# Substitutions in a nanobody against Immunity protein 53

The target, Immunity protein 53: MDQALYSEVTLKYLIQNHIEFSENVDFKEDKSFECSVKSMSGNRFLWISTYDLEITIGFENSEKECDWHFHIGSSGGNNQHEELKELTKELNKILSNEQVFILENDKYIPFDKNERSAVKENKKLFVWGEI

The starting nanobody: QVKLEESGGGLVQAGGSLRLSCAASERLSSNSFVAWFRQAPGAEREFVAVIDWDDGDAYYADSVKGRFTISRDNAKVTVYLQMNNLKREDTAVYFCAVYLIDSSSETLGLYKYWGQGTQVTVSS

The site is a helical stretch of the target, where hydrophobic Leu11, Ile15 and Ile19 lie among polar residues, together with nearby strand residues Phe27 and Lys31. Numbering is sequential along each chain and follows no antibody scheme. All structures and binding outcomes here are computed, not measured. Each round alters the incumbent, the best nanobody so far.

## Phe33→Leu, Asp57→Glu, Tyr99→Asn

Phe33 in CDR1 rests on target Lys12, Ile15 and Gln16, Asp57 in CDR2 grazes that glutamine, and Tyr99 in CDR3 covers target Ile15, Ile19 and Ser22. What do these substitutions do to binding?

They weaken predicted binding greatly. No reliable pose emerges, perhaps because the helix loses its aromatic cover.

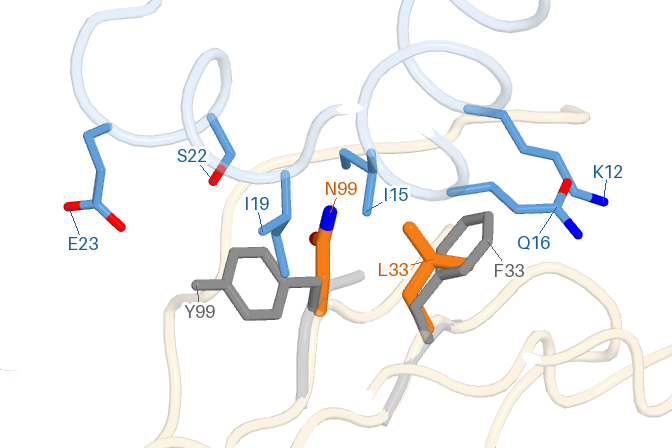
Phe33→Leu and Tyr99→Asn on the incumbent's pose, with old side chains gray, new ones orange and target residues, including Lys12, Ile15 and Ile19, blue. The close-ups each come from a single predicted structure, whose polar contacts are dashed; the description keeps to bonds found in a majority of the models.

## Phe33→Pro, Val50→Gln, Leu108→Glu

Phe33 lies on the target helix, Val50 in CDR2 skims it, and Leu108 in CDR3 meets target Ser7 and Phe27. Do these substitutions give better affinity than the incumbent has?

No, predicted affinity is far poorer, and the binder cannot be placed with confidence. Proline may distort CDR1, and glutamate probably suits the target's Phe27 poorly.

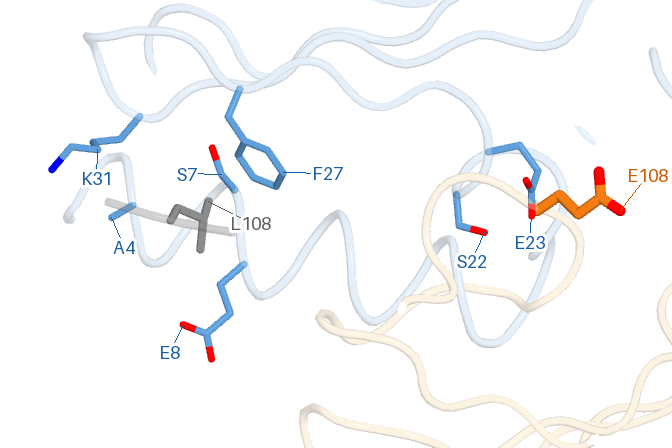
Leu108→Glu on the incumbent's pose, near target Ser7, Glu8 and Phe27.

## Phe33→Ile, Ala35→Val, Asp57→His

Alongside Phe33's helix contacts, Ala35 in CDR1 brushes target Ile19 and Asp57 brushes target Gln16. Are these substitutions likely to reinforce the interaction?

No, it is likely to be severely undermined. The pose is uncertain, and one inference is that a branched hydrophobic side chain cannot replace the flat ring of Phe33.

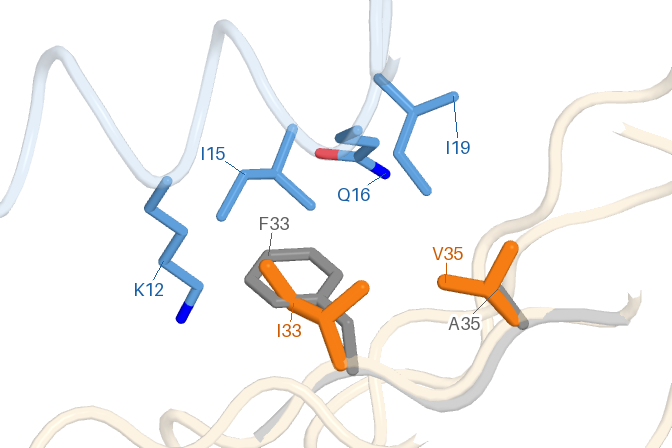
Phe33→Ile and Ala35→Val on the incumbent's pose, near target Lys12, Ile15, Gln16 and Ile19.

## Ser103→Thr, Leu108→Phe, Gly109→Arg

In CDR3, Ser103 hydrogen-bonds to target Glu8, Leu108 touches target Ser7 and Phe27, and Gly109 just reaches that ring. How does this variant fare against the incumbent?

It is predicted to fare better, and all three substitutions carry forward. Phe108 keeps leucine's contacts and adds target Ala4, Glu8 and Lys31. Thr103 now leans on target Glu8, while Arg109 stays marginal. Binder Lys112 gains a hydrogen bond to the target's Glu23 backbone, and binder Asn31 loses its bond to target Glu8. The ring's wider coverage may explain the gain, though its effect is not isolated.

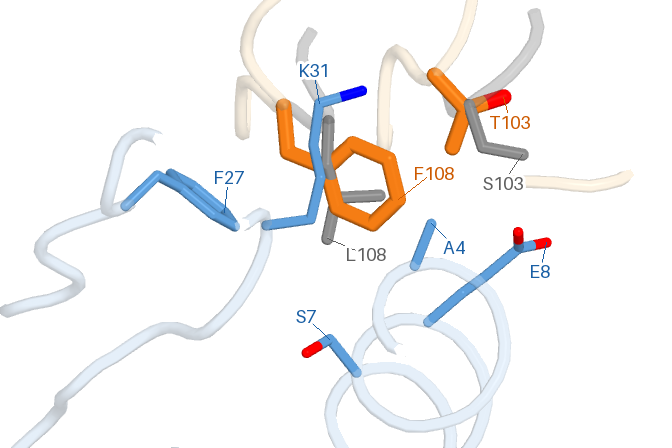
Leu108→Phe and Ser103→Thr with target Ala4, Ser7, Glu8, Phe27 and Lys31.

## Phe33→Tyr, Tyr99→Val, Ile101→Leu

All three original residues touch target Ile15. Tyr99 also hydrogen-bonds to target Glu23, and Ile101 in CDR3 meets target Leu11 and Lys12. What happens to binding in this variant?

It is expected to go down. Tyr33 keeps the old ring's contacts, but Val99 retains only target Ile15, and Leu101 trades target Ile15 for Phe27. Thinner coverage of the helix is a plausible cause.

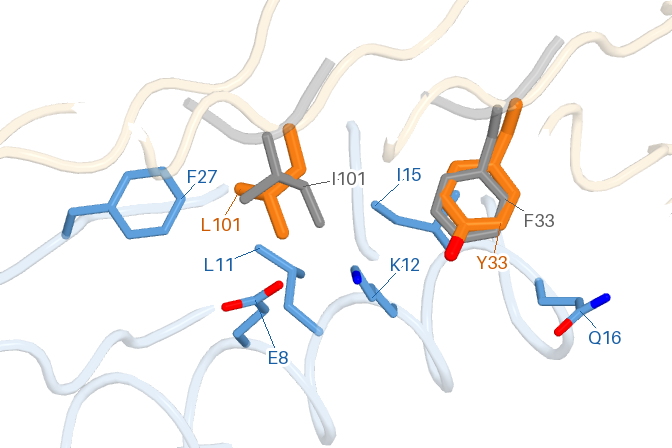
Ile101→Leu and Phe33→Tyr with target Leu11, Lys12, Ile15 and Phe27.

## Asp52→Glu, Asp57→Asn, Leu110→Val

Asp52 in CDR2 grazes target Gln16, to which Asp57 makes a backbone hydrogen bond. Leu110 in CDR3 sits against target Ser22 and Phe27. What do these substitutions do to binding?

They sharply weaken modelled binding, leaving no dependable pose. Valine may fit the hydrophobic patch less well, although the CDR2 changes could also matter.

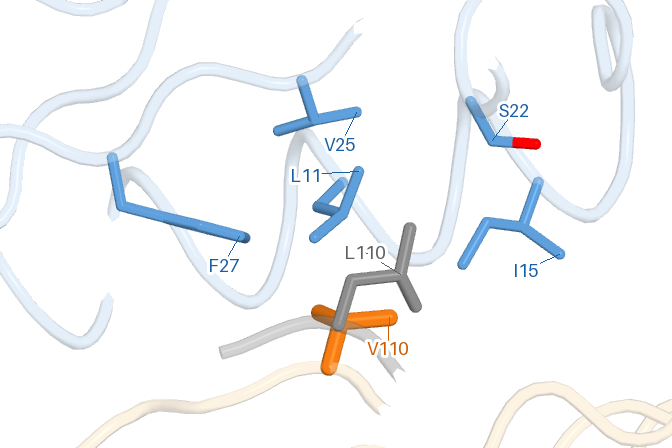
Leu110→Val on the incumbent's pose, near target Ile15, Ser22 and Phe27.

## Asn31→Ser, Phe33→Leu, Phe108→Tyr

Asn31 in CDR1 hydrogen-bonds to target Lys12, Phe33 covers the helix, and Phe108 spans the target's helix and strands. Does this variant have better affinity than the incumbent?

No, its computed affinity is much poorer. With no trustworthy pose, the lost CDR1 amide and ring cannot be weighed against the added hydroxyl at position 108.

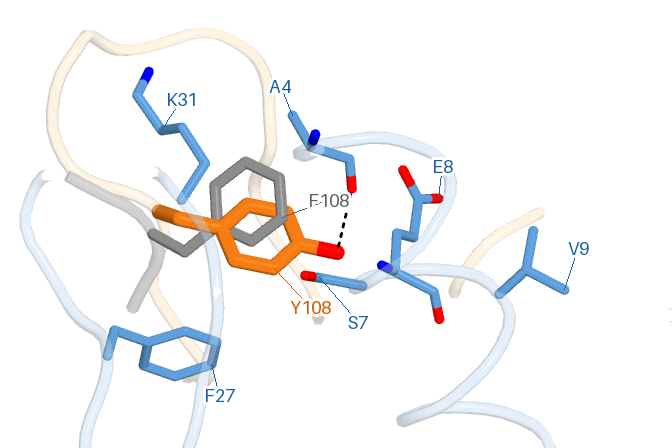
Phe108→Tyr with target Ser7, Glu8, Phe27 and Lys31.

## Tyr59→Val, Ile101→Asn, Phe108→His

Tyr59 in CDR2 skims target Gln16 and Asn17, while Ile101 and Phe108 cover a surface including target Leu11, Ile15 and Phe27. Is the interaction likely to be reinforced by these substitutions?

No, it is predicted to be badly undermined. The binder shifts to a different pose, with Val59 on target Lys120, His108 on target Lys113 and Asn101 lacking a steady partner. More polar CDR3 side chains probably hold the original site poorly.

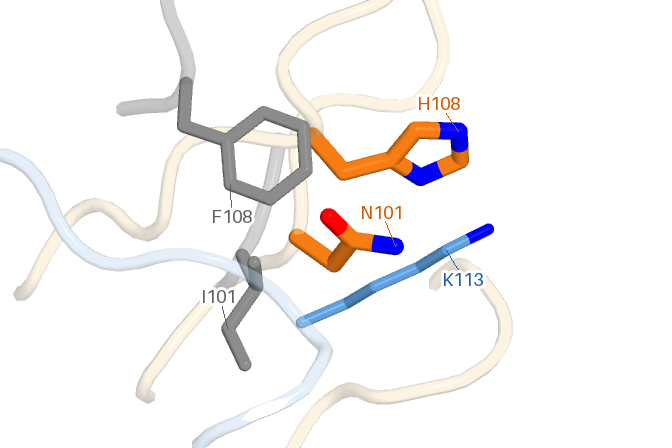
Phe108→His and Ile101→Asn, with target Lys113 and the incumbent overlaid on the variant's pose.

## Asp55→Asn

Asp55 in CDR2 has no lasting contact with the target. How does a variant with the neutral amide fare against the incumbent?

It fares better in the prediction and becomes the incumbent. Asn55 makes no steady contact either, so the contacts do not explain the benefit of removing this charge.

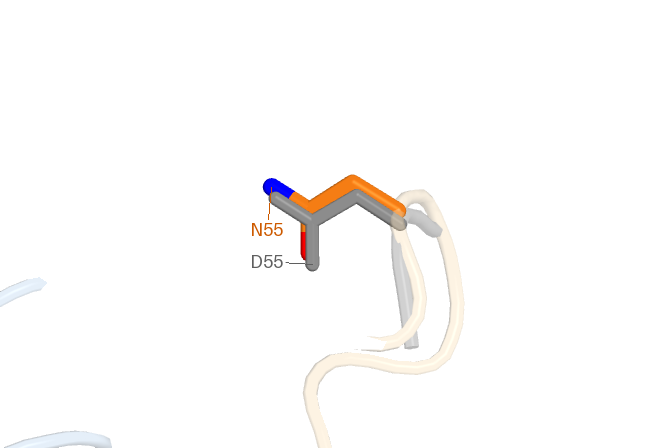
Asp55→Asn, with no target residue near enough to draw.

## Asn31→Ser, Phe33→Leu, Phe108→Trp

Asn31 and Phe33 both engage target Lys12, and Phe108 rests on target Ser7, Glu8 and Phe27. What happens to binding here?

It is expected to fall steeply. Ser31 makes only glancing contact, Leu33 keeps the ring's partners, and Trp108 exchanges target Glu8 for Lys31. Binder Ile101 loses target Ile15, although binder Ser30 and Asp52 gain polar links to target Lys12. The bulkier ring may unsettle CDR3.

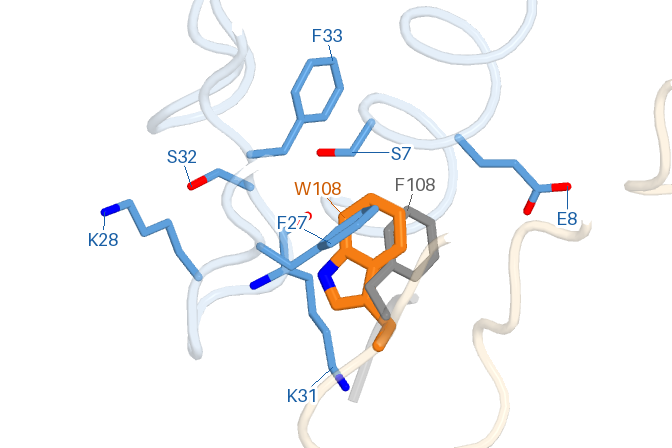
Phe108→Trp with target Ser7, Glu8, Phe27 and Lys31.

## Ala58→Thr

Ala58 in CDR2 only brushes target Gln16. What does threonine here do to binding?

Nothing notable: predicted binding holds steady, and the incumbent stays. Thr58 remains peripheral, which may be why it is tolerated, though binder Phe33 loses contact with target Gln16.

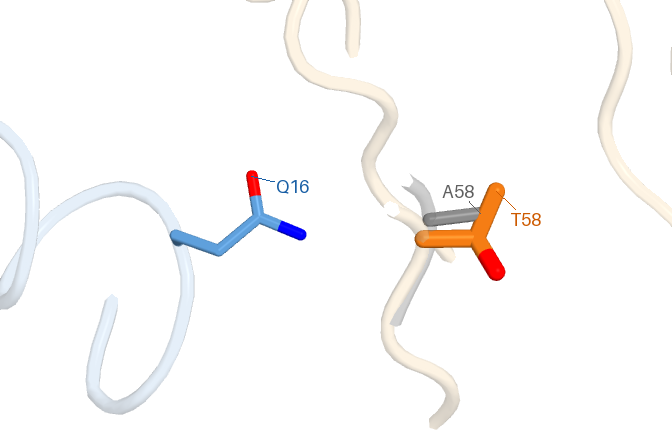
Ala58→Thr beside target Gln16.

## Leu110→Trp

Leu110 lies against target Ser22 and Phe27. Does tryptophan give better affinity than the incumbent has?

No, modelled affinity is far poorer. Trp110 adds target Leu11, Ile15 and Val25 and hydrogen-bonds to the target's Ser22 backbone. However, binder Val50 and Asp57 lose their hold on target Gln16, and binder Tyr59 slips from target Asn17 to Gln16. The large ring may lever CDR2 out of position.

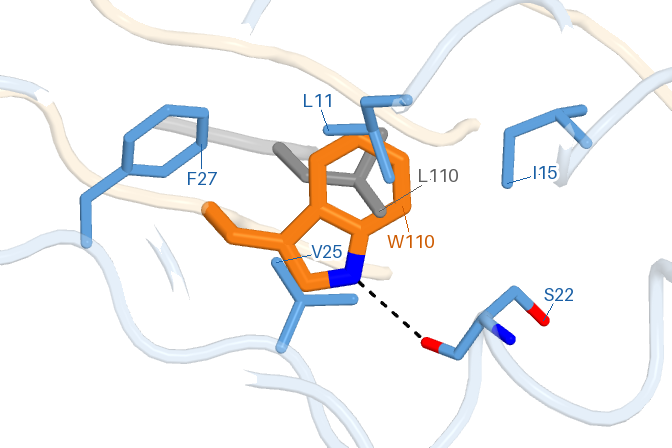
Leu110→Trp with target Leu11, Ile15, Ser22, Val25 and Phe27.

## Thr103→Glu, Phe108→Leu, Leu110→Ile

Thr103 leans on target Glu8, and Phe108 and Leu110 share target Phe27. Are these substitutions likely to reinforce the interaction?

No, it is likely to be heavily undermined. The modelled binder relocates, putting Leu108 on target Asp112, Ile110 on target Val100 and Ile102, and Glu103 near the like charge of target Glu115. Repulsion from target Glu8 and altered packing may disfavor the original site.

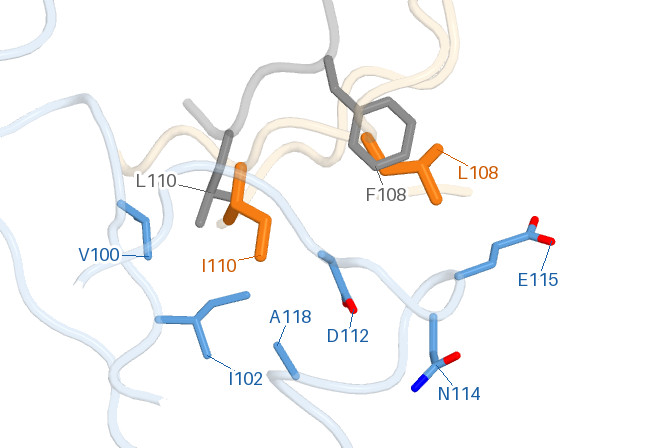
Leu110→Ile and Phe108→Leu near target Val100, Ile102 and Asp112, with the incumbent overlaid on the variant's pose.

## Asp52→Asn, Asp102→Glu, Tyr111→Lys

Asp52 grazes target Gln16, while Asp102 and Tyr111 in CDR3 have no steady target partner. How does this variant compare with the incumbent?

It is predicted to fare better, and all three substitutions are kept. The new residues touch no more than the old, but Thr103 gains a hydrogen bond to target Glu8 and Phe108 reaches target Leu11. The backbone bond to target Lys31 passes from binder Glu106 to Ser105. The benefit seems indirect, perhaps through loop shape or charge.

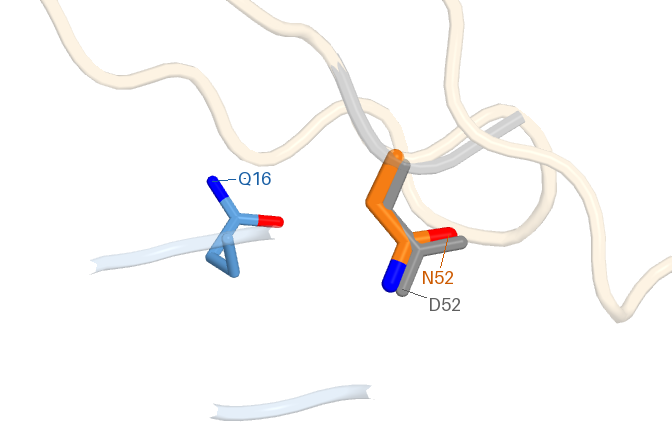
Asp52→Asn beside target Gln16.

## Leu110→Trp beside Lys111

In this incumbent, Leu110 touches target Ile15 and Phe27. What happens to binding with tryptophan in this setting?

It is again predicted to drop steeply. Trp110 spreads over the same patch as before, while binder Val50 loses target Gln16, and binder Tyr99 and Lys112 lose their hydrogen bond and salt bridge, respectively, to target Glu23. Extra bulk here apparently costs contacts elsewhere.

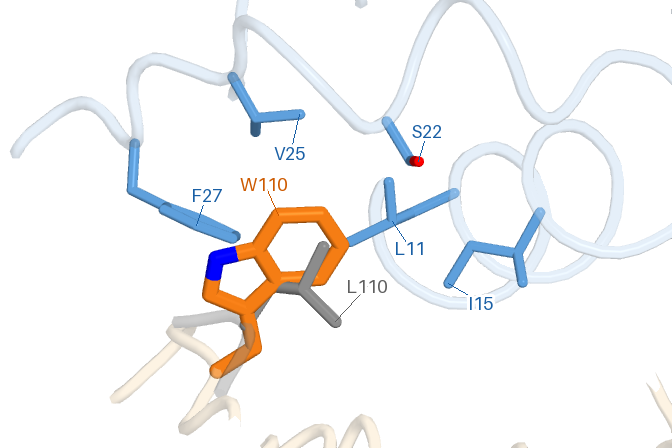
Leu110→Trp among target Leu11, Ile15, Ser22, Val25 and Phe27.

## Tyr99→Phe, Ser104→Thr, Leu110→Thr

Tyr99 hydrogen-bonds to target Glu23, Ser104 in CDR3 skims target Lys31, and Leu110 bridges target Ile15 and Phe27. What do these substitutions do to binding?

They weaken predicted binding. Phe99 keeps the ring's packing without the hydrogen bond, Thr104 stays marginal, and Thr110 loses target Ile15. Either loss could contribute.

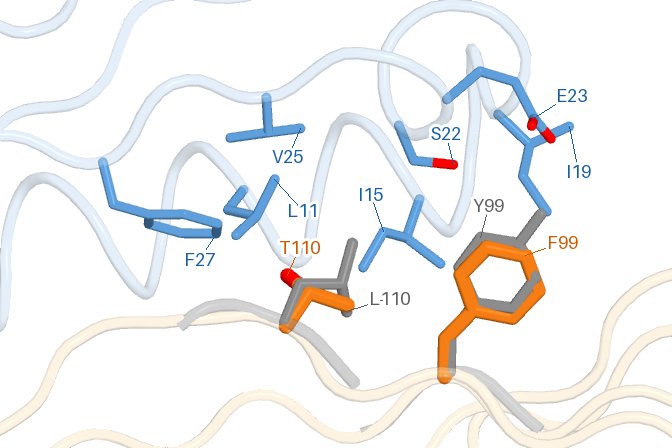
Tyr99→Phe and Leu110→Thr with target Ile15, Ile19, Glu23 and Phe27.

## What this target wants

The best design, predicted to bind far better than the start, is: QVKLEESGGGLVQAGGSLRLSCAASERLSSNSFVAWFRQAPGAEREFVAVINWDNGDAYYADSVKGRFTISRDNAKVTVYLQMNNLKREDTAVYFCAVYLIETSSETFRLKKYWGQGTQVTVSS

It carries Asp52→Asn, Asp55→Asn, Asp102→Glu, Ser103→Thr, Leu108→Phe, Gly109→Arg and Tyr111→Lys.

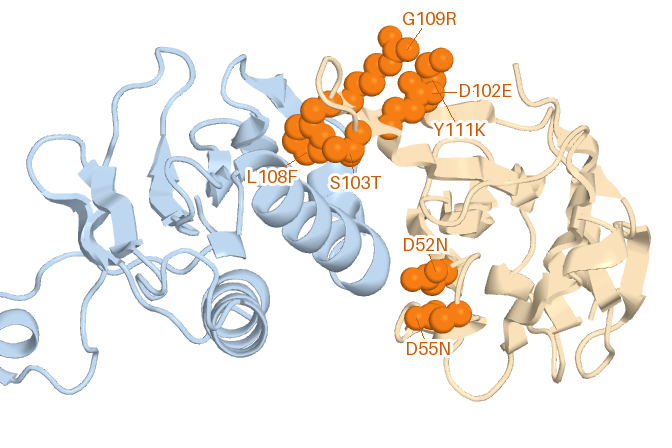
The final complex, with the target pale blue, the binder pale orange and side chains that differ from the start as orange spheres.

The predictions favor aromatic and hydrophobic cover for the target helix, supplied by binder Phe33, Tyr99 and Ile101, with framework Phe37 and Phe47 on target Ile19. Around target Phe27, they favor phenylalanine at binder position 108 and a medium-sized leucine at 110. Polar partners complete the interface: binder Asn31 and Thr103 for target Glu8, and binder Arg45, Lys112 and the Tyr99 hydroxyl for target Glu23. Neutral asparagine is preferred to aspartate at binder position 55, despite making no steady contact.

The clearest thing to avoid is tryptophan at 110, which touches more of the target yet lowers predicted affinity. The predictions also disfavor removing the rings at 33 and 99, replacing Phe108, and putting polar side chains at 101 or 110, though that evidence comes from combined substitutions.